Designing a minibinder against the sulfur carrier protein ThiS

ThiS is a small sulfur carrier protein involved in thiamine biosynthesis, and this one comes from Candidatus Binatus sp. The site is a patch of beta strands and neighboring loops, running out to the glycine-rich C-terminal tail.

The target sequence: MPGSIATSITLNGDSYPLDADTPLTALLERLNMRRGRVAVEINREIVLKANYDATMVRAGDNVEIINFVGGG

The starting binder, a helical protein of 91 residues: SSARKFRLFMQLAKETIEDLAAETDDPERRAQLEKLIEELDEINRKLEEDEEEAYKEMRELLEKMEKIAEKENPDLDEVVEEFKEFLRENQ

A model of the two together, with the target as the first chain:
């Protein structure tokens, strides 16, 4: 459909659907990664934990996440 | 790439150690933890110049981190074990 927005990101090398600009903290919640330790890189830049609340994930972003505890 | 994951592991280790330093009441232990953070930052800089030397230095630093954790910091112990496994895979 012309004008339709197909929204996805690359997450750890795989396509992951994202239907709207999403705060990083909300993405982590969807991934069940709110507990434990995480490290996040978006578009080859490390996101500091202090900046998670102000960081948005958008279609086309290349996201790499390492998470330990509860999911491995 | 391997370098992307190495930096992520370093950031994870750094943030874990920062939390421990903020929690401790022992100035000697806090100084040990702050020294580890300085060493992590040095290794991160070296990664851009000599990746293999950075990996070697990180293996040595992980042994220090394990001793400082004293098996009473499960978050740090887990980070150390996962980082060691990553480094073995990228030998």
């Amino acid at each position: 459909m012309p004008g339709s927005i197909a929204t996805s990101i690359t997450l750890n090398g795989d396509s992951y659907p994202l239907d709207a600009d999403t705060p990083l903290t909300a993405l982590l919640e969807r991934l069940n990664m709110r507990r434990g330790r995480v490290a996040v890189e978006i578009n080859r830049e490390i996101v500091l934990k202090a900046n998670y609340d102000a960081t948005m994930v958008r279609a086309g972003d290349n996201v790499e996440i390492i998470n330990f505890v509860g999911g491995g | 790439s391997s370098a992307r994951k190495f930096r992520l592991f370093m950031q994870l280790a750094k943030e874990t150690i920062e939390d421990l330093a903020a929690e401790t009441d022992d100035p000697e232990r806090r100084a040990q933890l702050e020294k580890l953070i300085e060493e992590l930052d040095e290794i991160n800089r070296k990664l851009e110049e000599d990746e293999e030397e950075a990996y070697k230095e990180m293996r040595e630093l992980l042994e220090k981190m394990e001793k400082i954790a004293e098996k009473e910091n499960p978050d740090l112990d887990e980070v150390v074990e996962e980082f060691k496994e990553f480094l073995r895979e990228n030998q």

At the outset, the binder's helix 1 lays L8, F9 and L12 across a largely hydrophobic surface that includes the target's A39, I66 and F68. Around them, binder R4 pairs with target E41, and binder E15 meets target K49. From helix 4, D75 forms a salt bridge with target R37, and E82 rests on target F68.

Structures and outcomes alike are computed, not measured, with each effect found by comparing how a model scores the predicted interfaces. Every round mutates the template, meaning the best binder so far, and is judged against it.

Round 1 combines R4→K, L12→A, E15→A and E78→Y, and comes out about level in the prediction. The lysine loses the salt bridge to target E41, and A15 gives up the hydrogen bond to the backbone of target K49. Meanwhile, Y78 hydrogen bonds to target R37 and lies along the tail. Gains and losses may cancel, and the template stays.

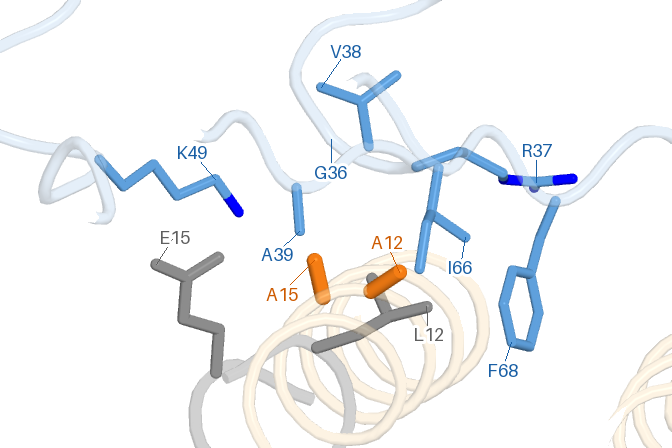
L12→A and E15→A near target A39, K49, I66 and F68, with old side chains in gray, new ones in orange and target residues in blue. Here and below, any dashes link polar atoms that lie close in one sampled model; only those that persist from model to model count as bonds in the text.

Round 2 brings L8→E, L12→F, D75→N and E78→Q, which are computed to be strongly unfavorable. The model cannot place this binder reliably. L8 normally sits against target A39, V40 and I66, so burying a charge there is a plausible cause, though any of the four could contribute.

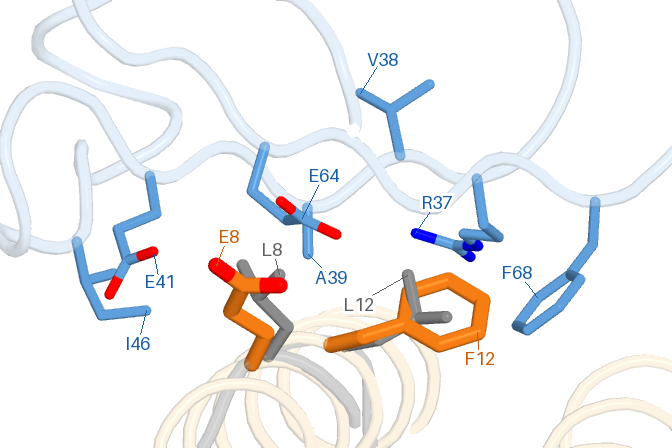
L8→E and L12→F, overlaid on the template's pose, near target A39, E41, E64 and F68.

In round 3, E78→N alone is predicted to weaken binding. The glutamate only grazes target F68 and V69, and the asparagine is just as marginal beside G70 and G71. Such faint contacts do not explain the loss.

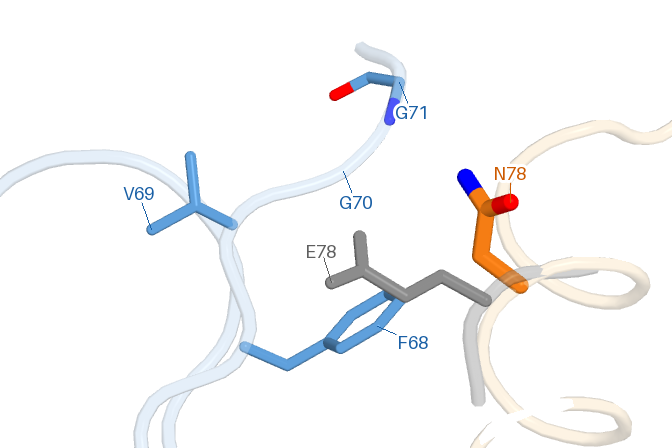
E78→N beside target F68, V69, G70 and G71.

Round 4 tries L12→F, E15→Y and E78→R and falls far behind in the prediction, with no dependable docking. This is the second such result involving F12. A rigid ring may not fit where leucine nestles among target V38, A39 and F68, but neither round isolates it.

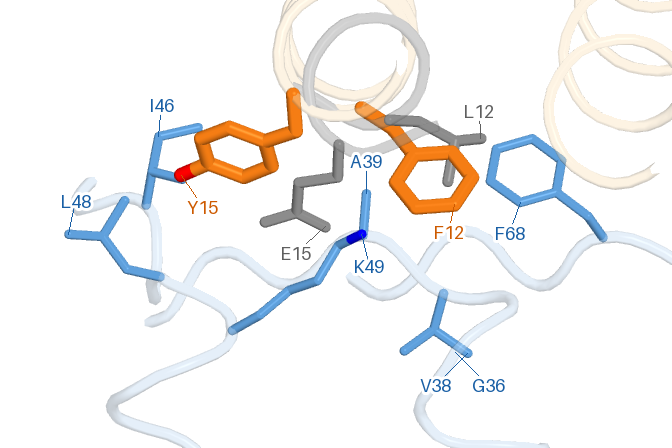
L12→F and E15→Y near target V38, A39, K49 and F68.

T16→M, in round 5, is inferior by the score. The threonine scarcely reaches target R37, and the variant's placement is too uncertain to show what the methionine does.

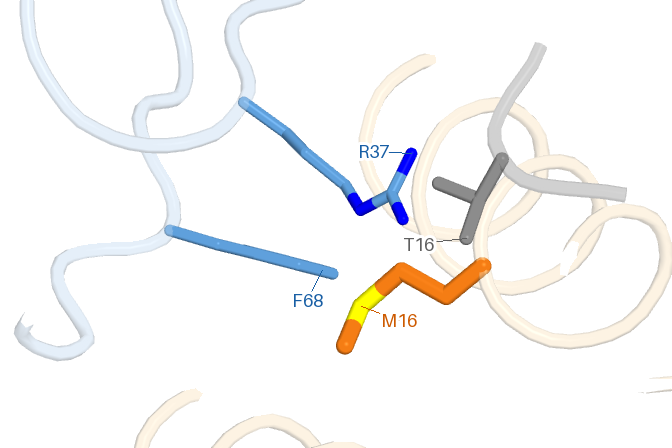
T16→M near target R37 and F68.

Round 6 reverses a charge with D75→K, and is computed to be unfavorable. The salt bridge to target R37 disappears and the lysine ends up near target K49, where repulsion is likely. Binder L12 also loses its contacts with target R37, V38 and A39, while binder K5 gains a salt bridge to target E64.

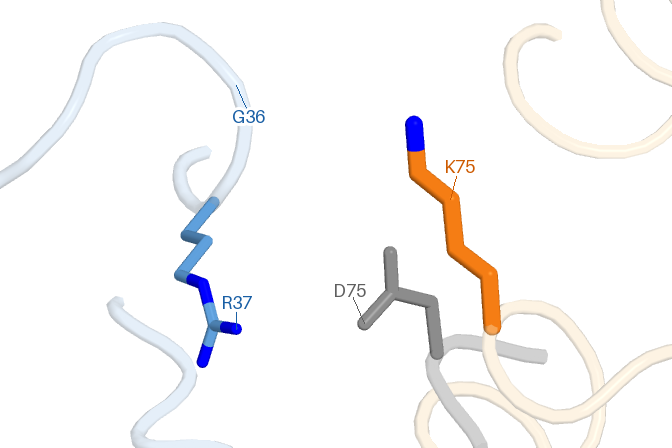
D75→K near target G36 and R37.

With E15→V in round 7, predicted binding weakens sharply and the binder's position becomes uncertain. Valine cannot make the glutamate's side-chain hydrogen bond to the backbone of target K49. Alanine lacked it too in round 1, though among other mutations, so valine's poor fit to helices may add to the cost.

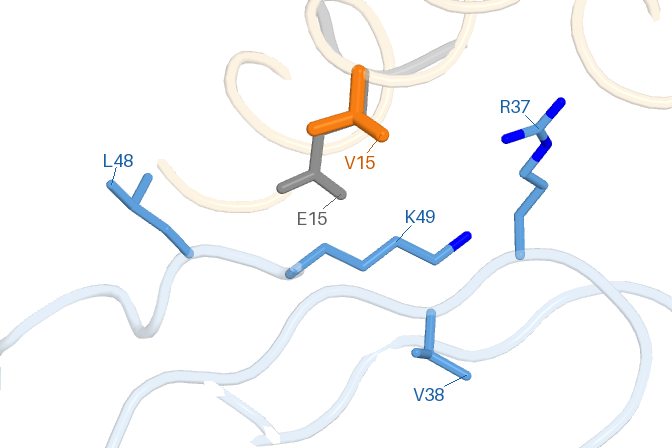
E15→V, overlaid on the template's pose, near target R37, V38, L48 and K49.

Round 8, E82→A, leaves the score essentially unchanged, and the template is retained. Alanine still touches target F68, suggesting that this contact needs no charge. The bridge between binder D75 and target R37 drops out as well, so that pair appears dispensable here.

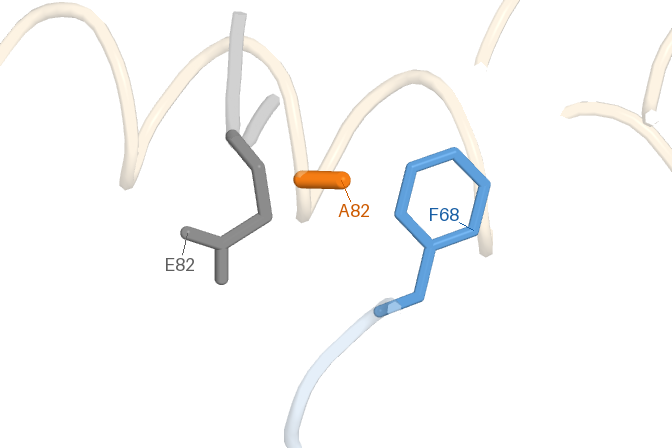
E82→A beside target F68.

Round 9 makes F9→W, E15→Y, T16→M and E82→Q, and is predicted to strengthen binding greatly. W9 offers a larger ring to the same target residues, I66 and F68. Y15 preserves both the packing on target K49 and the hydrogen bond to its backbone. M16 reaches target F68, which Q82 continues to touch, and binder K5 picks up target E64.

Fuller burial of the target's F68 is a reasonable explanation, but no single mutation can take the credit. M16 was unfavorable alone and Y15 was part of round 4, so their value may depend on their neighbors. All four are carried into the new template.

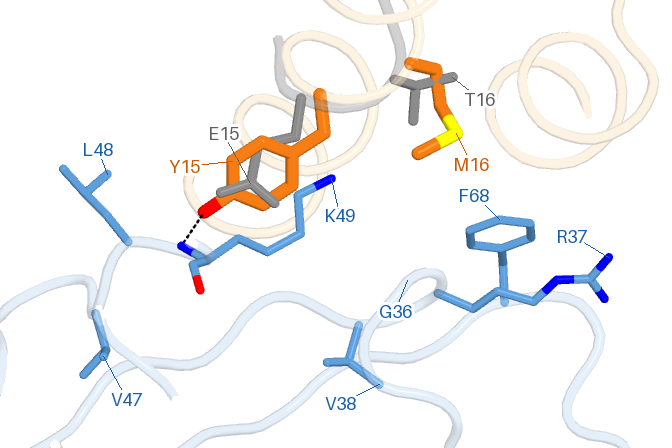
E15→Y and T16→M near target R37, V38, K49 and F68.

In round 10, A3→V, L40→V and D77→A come out ahead in the prediction and join the template. None of these positions keeps a stable contact with the target, before or after. Elsewhere, binder Q11 gains target A39 and binder E78 loses V69. The effect may be indirect, and the contacts leave it unexplained.

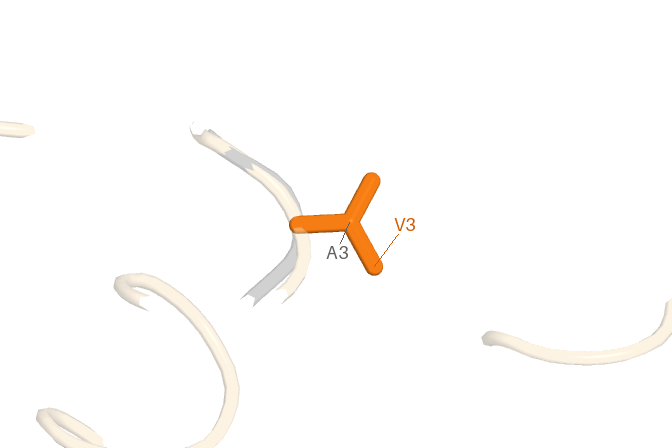
A3→V, with no target residue close enough to be drawn.

Round 11 trims E78→A, which is computed to be favorable. The glutamate lay against target F68 and G70, whereas alanine touches only F68. Binder P74 now meets target G71 and G72, and binder D75 hydrogen bonds to the backbone of G72. A small nonpolar side chain seems to let the tail settle against helix 4, which the polar asparagine of round 3 did not achieve. The template takes on A78.

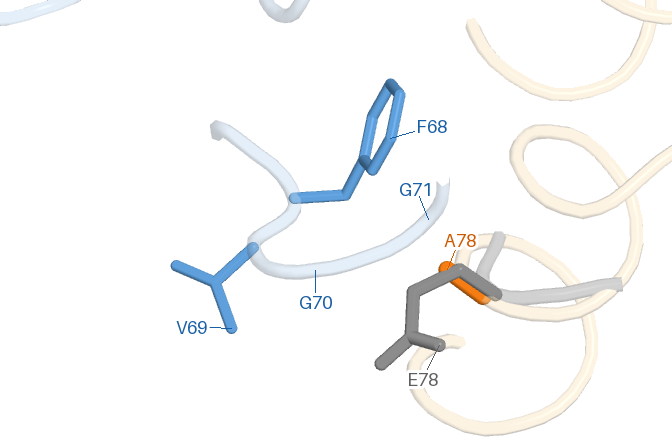
E78→A beside target F68, V69, G70 and G71.

Round 12 introduces R4→D, W9→L, M16→A and D75→G, and is far inferior by the score. No trustworthy complex emerges. An aspartate would face target E41 and E64, both now salt-bridged to R4, while the other three mutations shrink side chains that cover target F68. Any of these could matter.

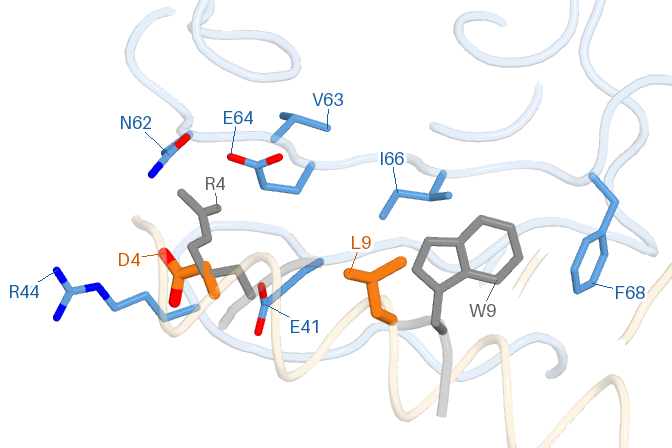
R4→D and W9→L near target E41, E64, I66 and F68.

D75→W, in round 13, is predicted to weaken binding substantially. The tryptophan spreads over target R37, F68 and the tail glycines, but sacrifices the salt bridge to R37 and the hydrogen bond to G72. Binder Q11 also parts from target I46. Broad contact apparently cannot replace a compact acid at this polar edge.

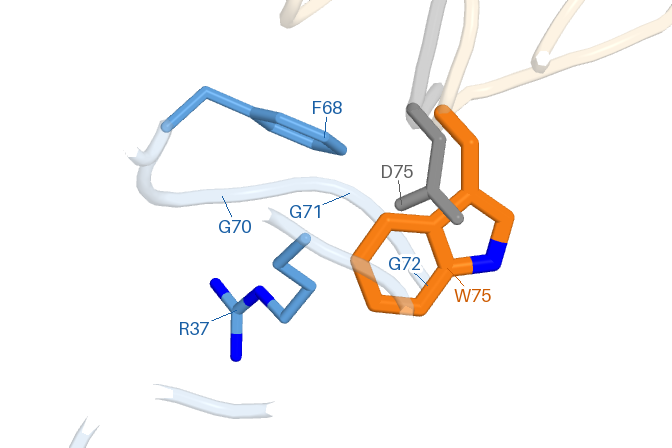
D75→W among target R37, F68, G70, G71 and G72.

Round 14 tests R4→N, W9→K and Q82→R, which are computed to be very unfavorable, leaving the docking unresolved. Asparagine cannot form the salt bridges of R4, and lysine would put a charge against target I66 and F68. Arginine may also disturb the hydrogen bond that Q82 now makes to the backbone of target V69.

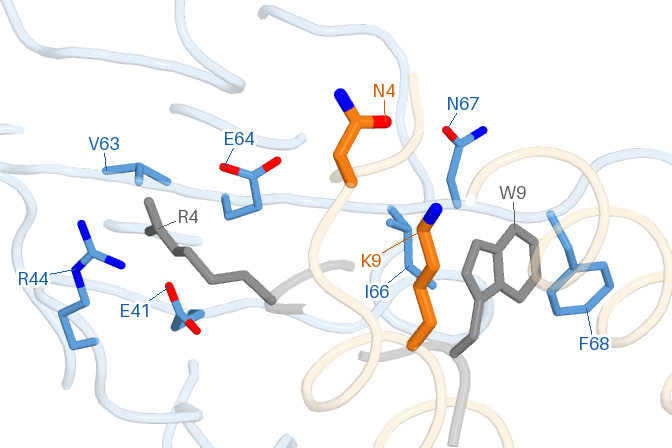
R4→N and W9→K, overlaid on the template's pose, near target E41, E64, I66 and F68.

For round 15, S1→R, K5→M and L12→Y land well behind in the prediction, again without a credible placement. S1 has no lasting target contact, but K5 supplies a salt bridge to target E64, and L12 fits among target V38, I66 and F68. Another aromatic at position 12 hints at crowding, although the lost charge could also be responsible.

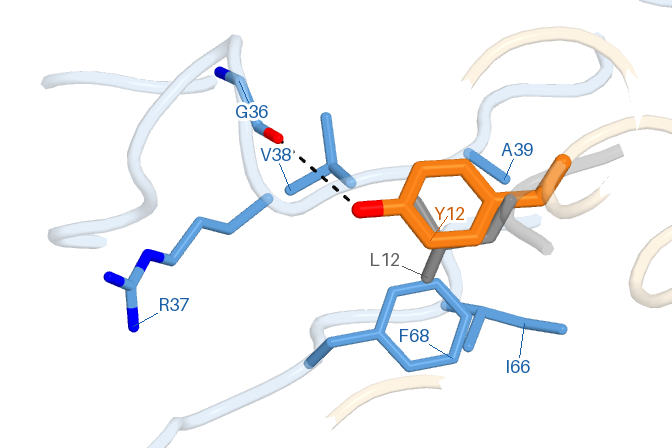
L12→Y near target V38, A39, I66 and F68.

Round 16 carries R4→Q, P74→N and Q82→M, and predicted binding drops steeply. Q4 touches target E64 but forms no salt bridges, and binder K5 loses its bridge too. N74 lets go of the tail, M82 keeps target F68 without the hydrogen bond to V69, and binder D75 loses its bond to G72. Both ends of the interface seem to loosen together.

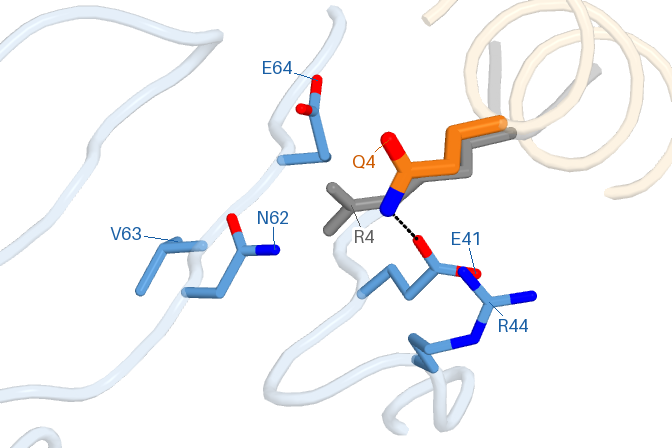
R4→Q near target E41, R44, N62 and E64.

In round 17, K5→Q, Q11→G and Y15→D are markedly inferior by the score. D15 gains salt bridges to target R37 and K49 but loses the backbone hydrogen bond. Q5 holds target E64 with only a hydrogen bond, and G11 no longer touches I46. Binder W9 and M16 both come off target F68, suggesting that the new charge pairs cannot make up for a shifted hydrophobic center.

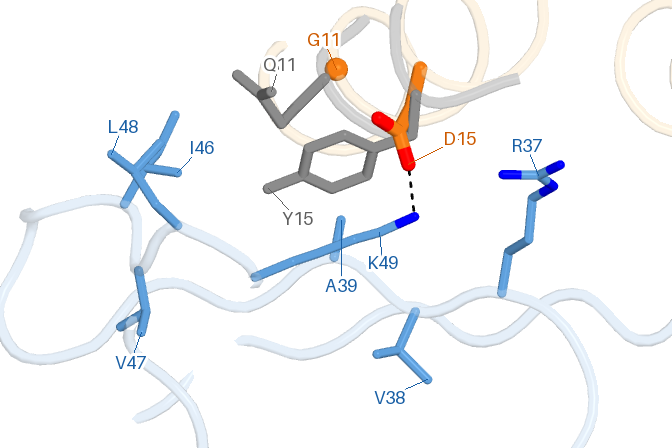
Y15→D and Q11→G near target R37, I46 and K49.

Round 18, with R4→F, W9→M, L12→V and A78→Y, is computed to be highly unfavorable, and the model finds no convincing arrangement. The set removes a charge facing the target's acids, reduces two central side chains and adds bulk beside the tail. Their separate costs are unknown.

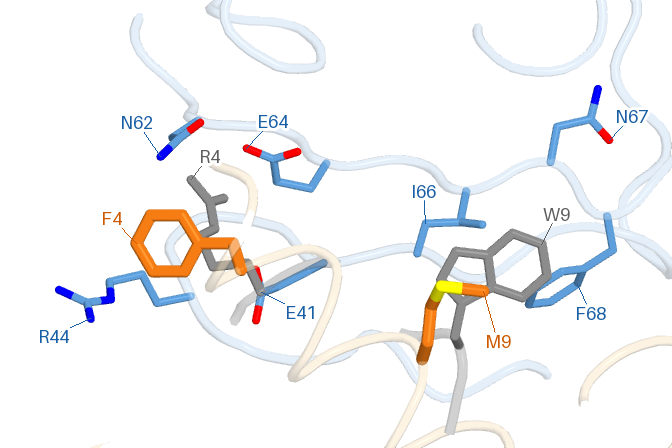
R4→F and W9→M near target E41, E64, I66 and F68.

Round 19 tests R4→K alone, and it comes out behind in the prediction. Lysine keeps the salt bridge to target E64 but loses the one to E41 and the hydrogen bond to N62, while binder K5 loses its own bridge. Arginine's broad tip probably serves several partners at once. The same swap in round 1 also lost E41, though other mutations may have masked the cost.

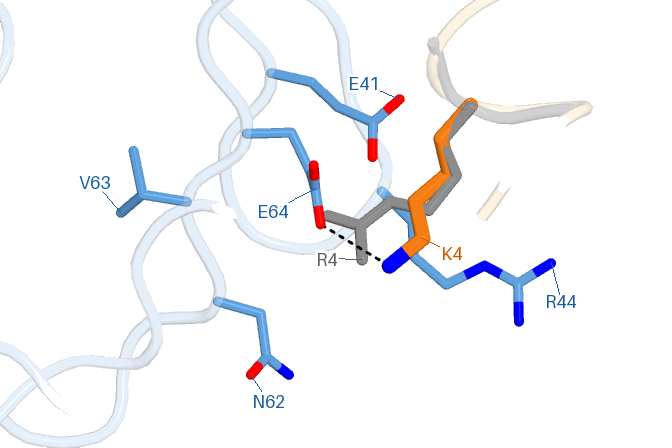
R4→K near target E41, R44, N62 and E64.

The best design is the template from round 11, which carries A3→V, F9→W, E15→Y, T16→M, L40→V, D77→A, E78→A and E82→Q. It is far superior to the start by the score, and its interface is predicted with confidence.

The final sequence: SSVRKFRLWMQLAKYMIEDLAAETDDPERRAQLEKLIEEVDEINRKLEEDEEEAYKEMRELLEKMEKIAEKENPDLAAVVEQFKEFLRENQ

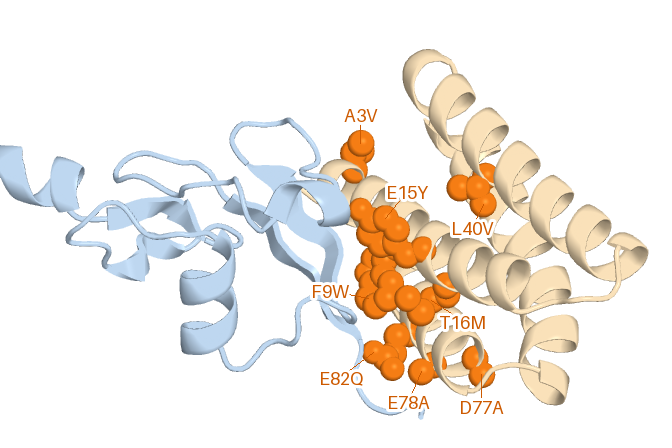
The final complex, with the target in pale blue, the binder in pale orange and the side chains that differ from the start as orange spheres.

The predictions favor a hydrophobic center on the binder, with L8, W9, L12 and M16 covering the target's A39, V38, I66 and F68, and A78, V79 and Q82 closing around F68. At one edge, they favor arginine at binder position 4, supported by K5, facing target E41 and E64. At the other, they favor a residue such as Y15 that both leans on target K49 and hydrogen bonds to its backbone. The target's tail appears best served by a small nonpolar residue at binder position 78, with P74 alongside and backbone hydrogen bonds from D75 and Q82.

The single mutations argue against lysine at binder position 4, valine at 15, lysine or tryptophan at 75, and asparagine at 78. Charges at 8 or 9 and aromatics at 12 also look worth avoiding in these predictions, though that evidence comes only from rounds with several mutations at once.